# Side-chain swaps in a minibinder against phosphoheptose isomerase

A methionine on a surface loop marks one end of this site on bacterial phosphoheptose isomerase. From there the site runs across strand residues to an alanine-rich helix, with charged side chains along its edges. The binder is a 63-residue minibinder that meets it with two helices. All structures and binding outcomes here are computed predictions, not assay results.

Target sequence: MPAQHFATHFSEHRKVIDACIASLQPASDAAAEAIISSLGRGGKILAFGNGGSATQASHLVEELIGRFKETRRALPAISLVADSGVATCIANDFGYGALFERQVEALATMGDAVVGITTSGRSENVLRGLKAAKDKGAVTIALCGKQGLTGADADLVVAVPSEEGAFIQEVHLMLLHVWCIAIDATVKAGGL

Starting binder: QRRLSGPEQERERLRKLKYWRKTRARFQAIAAAADLNVPSQAQMHRDALARLAEIEAIIRGLE

Structure prediction before any mutation:
């Protein structure tokens, strides 16, 4: 019985990957180019999400400030889940729905790129953060699942063709790595 | 209260115009590149057109 779980999960993951190969590249490439363009004009990256998507947001930021594969200059990025004092203050005083919105209002400027990560497409605090970023003139990128965003507006929606949160998050991490490959190549070519 | 002089306000308006005109060009390119025979790309095309309408309104307000 335990061996069936491994086989089932990897088999289902492979089907999701095949669907991504068939349809996801144009949205992913547009998001990567938007990030590169913002960095090239002196903007910064803000990233946020809940739960596993919070760790994915911080993962992207770590690879921009730190490194991915090759050492290059530090690139400006902020994870909006990193400061627990800010998070508890906002949640307590303004509500959990304001968690990312209020930080975006304080930190985003025109020309930044903002990455909101919500596997469901319906996380209130992510949707409000994306709306606030759009109002600030940042390019907004949503990472989500098959249903896309519900009742929200992002400039670029990267919708993984799956309804299963685990597979969606697995692909989101792959996308973050693909974007870091493109970013590293651009820096190496002198384009950042 | 923003404390911008007249020349500073004009410089800021021109900076915003330059940014939004470049952003318009980006979404025009996204819309043009979409393969409308692929459903996900058809959606990307529609989203880009909707965003272009918003960007055009912003540009008009700055011109």

Each design is built on and compared with the parent, meaning the best sequence up to that point.

## K16Q and Y19L

On binder helix 1, K16 rests against the target's loop methionine, M110. Binder Y19 lies against target R41, M110 and G111 and hydrogen-bonds to the G137 backbone. The predicted effect of K16Q with Y19L is strongly unfavorable for binding, and no reliable bound arrangement emerges. Leucine lacks both the ring and the hydroxyl of tyrosine, which may explain the loss, although K16Q could contribute.

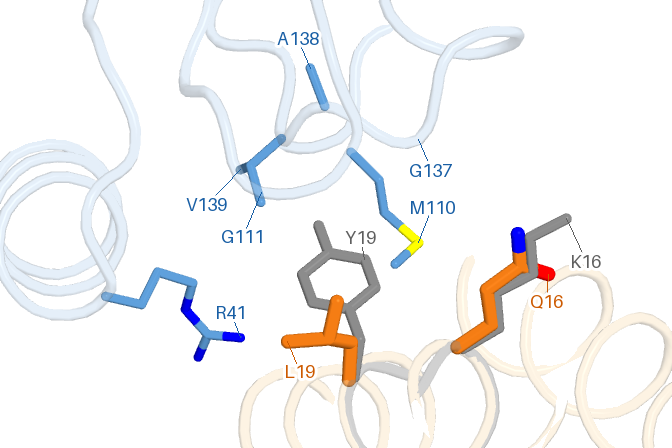
Y19L and K16Q laid onto the parent's pose near target R41, M110 and G137, with old side chains gray, new ones orange and target residues blue. In every panel, a dashed line is a polar contact in that particular model; the discussion ignores those that don't recur across predictions.

## R26Y

Binder R26, on helix 1, hydrogen-bonds to target S37. Swapped into the parent, R26Y severely impairs predicted binding. The variant cannot be placed with confidence, so there are no contacts to explain why.

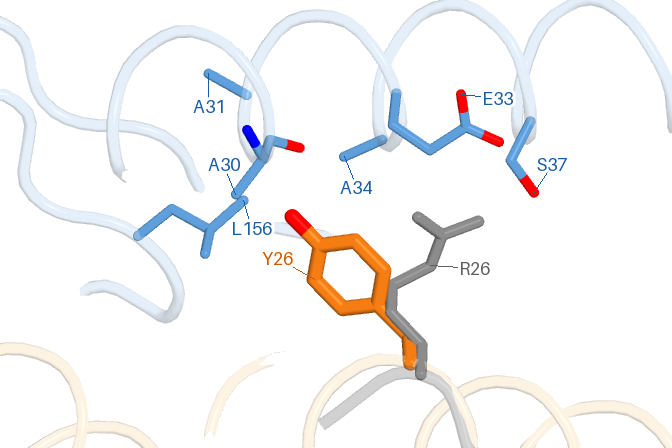
R26Y laid onto the parent's pose beside target A30, E33, A34, S37 and L156.

## F27Y and M44I

Binder F27 sits against target strand residues D155 and L156, while M44 on binder helix 2 covers target P26 and A27. Modelled together, F27Y and M44I hurt binding badly, leaving no dependable pose. Either an added hydroxyl or a branched side chain could disturb such close packing, and this design does not separate the two.

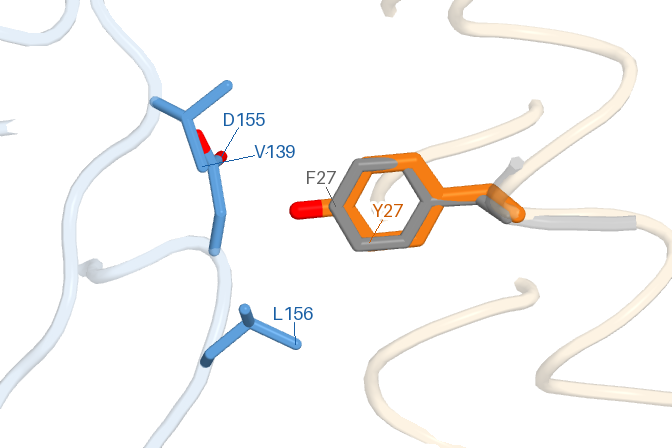
F27Y overlaid on the parent's pose, with target V139, D155 and L156.

## R26F

This swap puts phenylalanine in place of the binder arginine that hydrogen-bonds to target S37. Predicted binding by the R26F variant far surpasses that of the parent, and it becomes the new parent.

The ring lies against target E33, A34 and L156, spanning helix and strand. Covering this largely nonpolar patch is probably worth more than the lost hydrogen bond. Tyrosine differs only by a hydroxyl yet fares much worse, which suggests that the ring's tip has no room or no partner for a polar group.

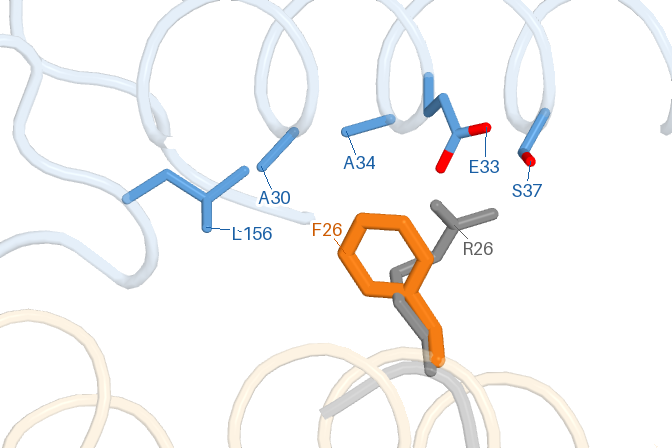
R26F among target A30, E33, A34, S37 and L156.

## Y19F and F26L

Y19F removes the binder hydroxyl at the target G137 backbone, and F26L replaces the ring against target E33, A34 and L156. Checked in silico, the pair looks like a major downgrade, with no trustworthy pose. A lost hydrogen bond, reduced packing or both could be responsible.

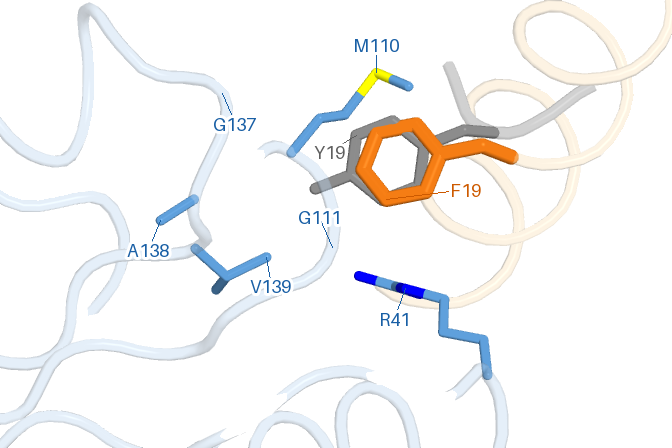
Y19F beside target R41, M110, G111 and G137.

## L49M

Binder L49, on helix 2, has no consistent contact with the target. In the prediction, L49M seems binding-neutral, and the parent stays. The methionine finds no steady partner either, which probably explains the tolerance. Elsewhere, binder E54 comes near the like-charged target D153 without an evident net cost.

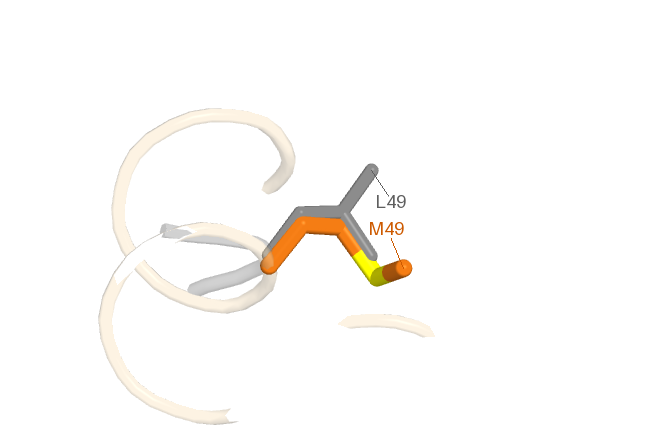
L49M, with no target residue close enough to draw.

## F27P and R51G

Binder F27 contacts target D155 and L156. Binder R51 forms a salt bridge with D155 and also leans on the like-charged target K134. The computed effect of F27P with R51G is highly unfavorable, and the complex has no well-defined arrangement. Both swaps remove contacting side chains, and proline and glycine both tend to destabilize helices, so the binder's fold may suffer along with its interface.

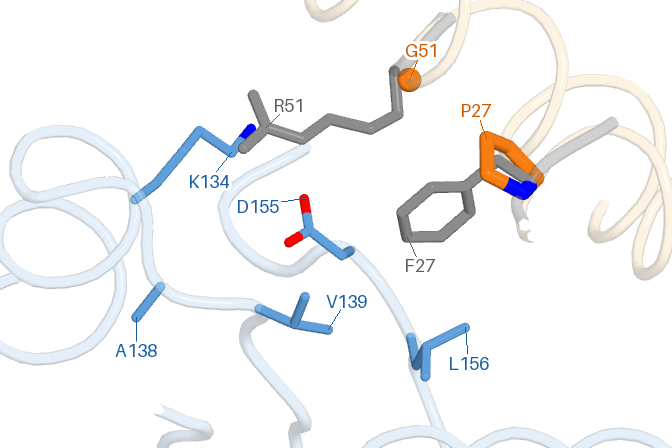
R51G and F27P laid onto the parent's pose near target K134, D155 and L156.

## S40M

Binder S40, on helix 2, hydrogen-bonds to the backbone of target S23. Introduced into the parent, S40M leaves predicted binding about the same and is not kept. Methionine settles against target S23 and L24, apparently trading a hydrogen bond for packing of similar value.

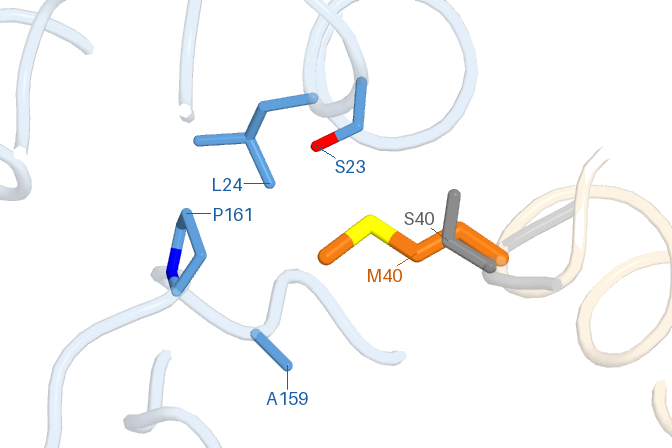
S40M with target S23, L24, A159 and P161.

## I30V

Binder I30 touches A30 on the target helix. Evaluated computationally, I30V helps binding, and this design becomes the parent.

The valine contacts target L156. Binder V38 also gains contact with target S23, and binder Q41 hydrogen-bonds to that serine's backbone. A side chain shorter by one carbon may let the binder sit closer to the target.

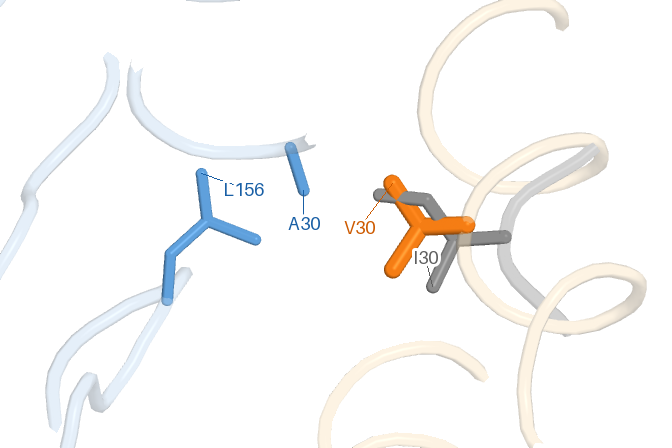
I30V next to target A30 and L156.

## S40Q

In this parent, binder S40 only grazes target S23. Modelled binding by the S40Q variant resembles that of the parent, so serine stays. Glutamine hydrogen-bonds to target S23 and the A159 backbone, but such bonds may only repay the cost of displacing water.

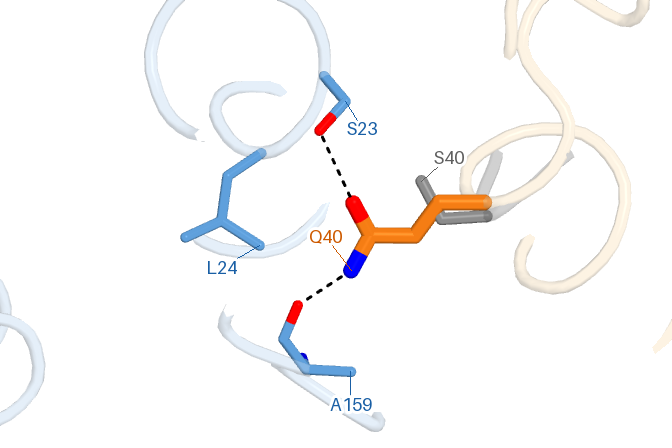
S40Q near target S23, L24 and A159.

## Y19Q

Binder Y19 still lies against target R41, M110 and G111 and bonds to the G137 backbone. Tested in silico, Y19Q looks like a steep downgrade.

Glutamine keeps contact with target M110 and hydrogen-bonds to R41, but loses G111 and G137. Binder K22 and T23 also engage target R41, while the contacts gained with I30V disappear. The tyrosine may therefore help position the whole binder, a role the new hydrogen bonds do not fill.

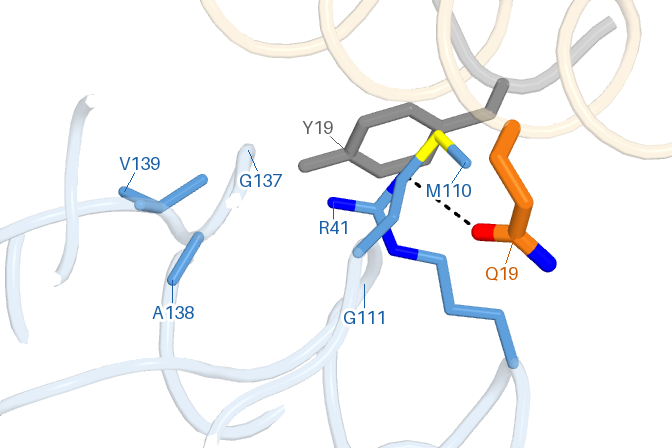
Y19Q beside target R41, M110, G111 and G137.

## Y19D

Aspartate replaces the same binder tyrosine, which lies between target M110 and the positively charged R41. By prediction, Y19D seems to hurt binding greatly.

D19 touches target M110 and makes a backbone hydrogen bond with R41, but forms no salt bridge. The surrounding contacts shift just as they do with Y19Q. Neither polar replacement appears able to match the ring's coverage or its reach to target G137.

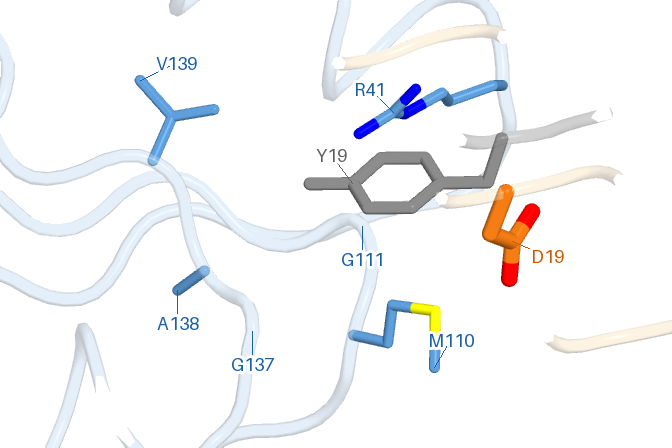
Y19D with target R41, M110, G111 and G137.

## R15M and F26L

Binder R15 brushes target M110, and binder F26 now covers target A30, E33, A34 and L156. The predicted effect of R15M with F26L is strongly unfavorable.

M15 remains as marginal as the arginine. L26 keeps target E33 and A34 but loses A30 and L156, although binder V30 picks up A30. The contacts point to leucine underfilling the patch, but F26L is never tested alone.

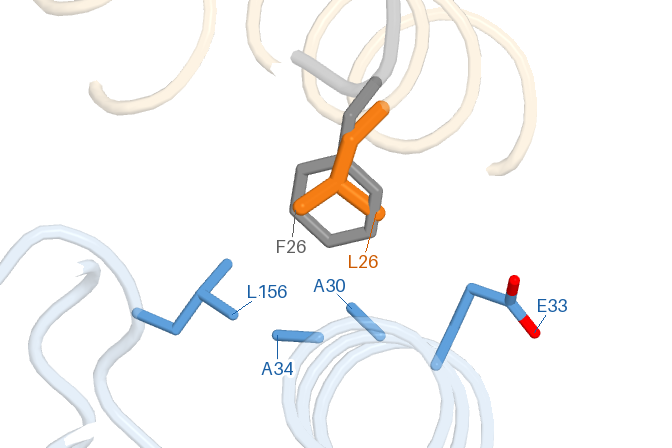
F26L against target A30, E33, A34 and L156.

## M44I

Binder M44 lies across target P26 and A27. Swapped into the parent by itself, M44I sharply impairs modelled binding.

Isoleucine touches the same residues, yet binder V30 loses target L156, and binder V38 and Q41 lose target S23. Branching close to the backbone may prop the binder away where flexible methionine lies flat. This swap could also account for the earlier result with F27Y, leaving that tyrosine's own effect unknown.

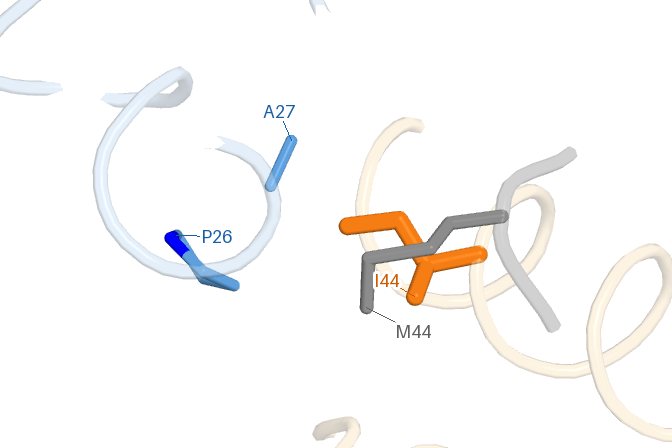
M44I facing target P26 and A27.

## F26D and A33M

Binder F26 covers the patch formed by target A30, E33, A34 and L156, while binder A33 scarcely reaches target P26. Evaluated together, F26D and A33M hurt predicted binding.

The new aspartate forms a salt bridge with target R41, which also has the like-charged binder K22 nearby. M33 contacts target P26, D29 and A30, and binder V30 gains target A30. These additions probably fall short of replacing the ring, though the swaps' separate effects are unknown.

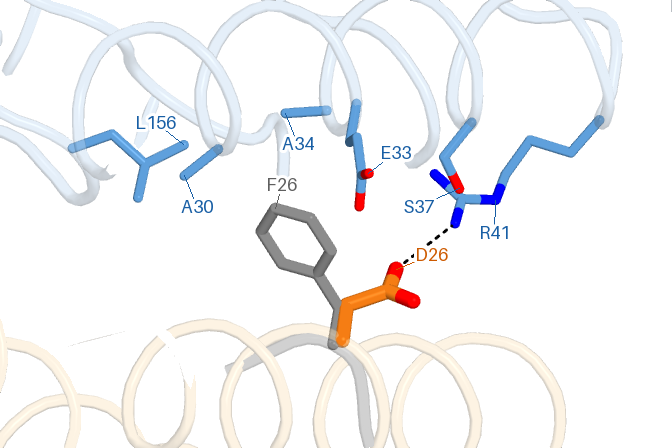
F26D among target E33, A34, S37, R41 and L156.

## A29R and L52V

Neither A29 on binder helix 1 nor L52 on helix 2 steadily touches the target. Predicted binding by the variant with A29R and L52V surpasses that of the parent, and both swaps are carried forward.

R29 forms a salt bridge with target E33, binder V30 adds contact with target A30, and V52 has no steady partner. The charge pair beside the F26 patch is a plausible source of the gain, but an indirect contribution from L52V cannot be excluded.

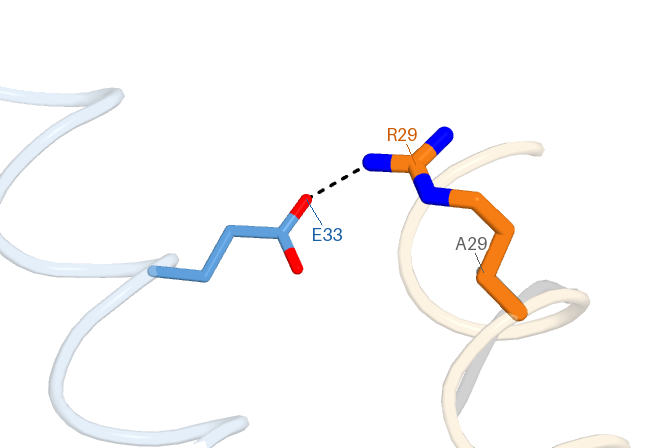
A29R with target E33.

## M44F and R51Q

Binder M44 rests on target P26 and A27, and binder R51 pairs with target D155 beside K134. Checked in silico, M44F with R51Q looks like a large downgrade.

F44 keeps the methionine's partners and reaches target L156, which binder V30 loses. Q51 hydrogen-bonds to target K134 and still touches D155, but the salt bridge is gone. Crowding by the ring, the lost charge pair or both may outweigh any relief from repulsion with K134.

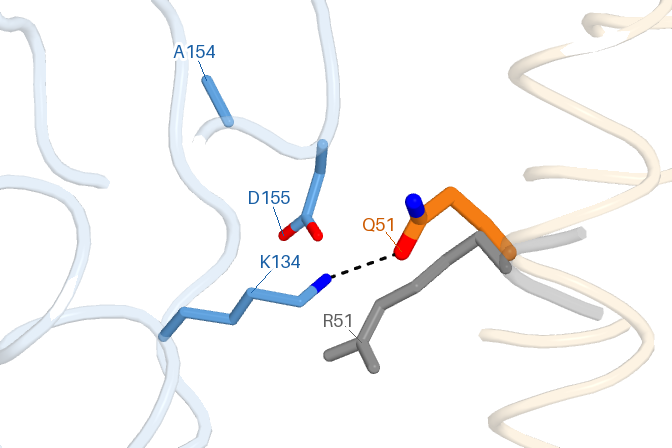
R51Q near target K134, A154 and D155.

## R26F, A29R, I30V and L52V together

The best design overall carries these four swaps. It is predicted to bind far better than the start, and its interface is modelled with confidence.

Final binder: QRRLSGPEQERERLRKLKYWRKTRAFFQRVAAAADLNVPSQAQMHRDALARVAEIEAIIRGLE

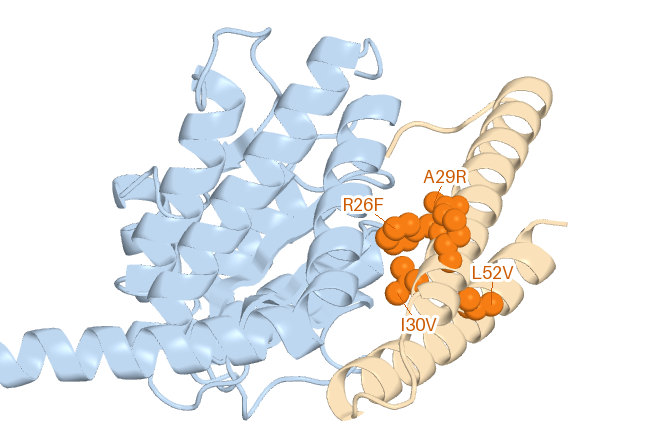
The whole final complex, with the target pale blue, the binder pale orange and the side chains changed by R26F, A29R, I30V and L52V as orange spheres.

On binder helix 1, the predictions favor tyrosine at 19, reaching past target M110 to the G137 backbone, and phenylalanine at 26, covering target A30, E33, A34 and L156. Valine is preferred to isoleucine at 30. Arginine at 29, opposite target E33, appears helpful, though it is tested only alongside L52V. Binder K16, W20 and F27 supply further packing whose individual value is not isolated.

On binder helix 2, the predictions favor flexible methionine at 44 over target P26 and A27. The best design also retains salt bridges from binder R51 to target D155 and from binder E54 to target K134. Binder positions 40 and 49 tolerate the swaps tried without benefit.

The predictions argue against smaller polar residues at binder position 19, tyrosine at 26 and isoleucine at 44. Paired swaps also cast doubt on leucine or aspartate at 26, on helix-breaking residues in the interface, and on removing the charge at 51. Overall, they favor keeping the close aromatic and nonpolar fit intact and adding polar contacts only around it.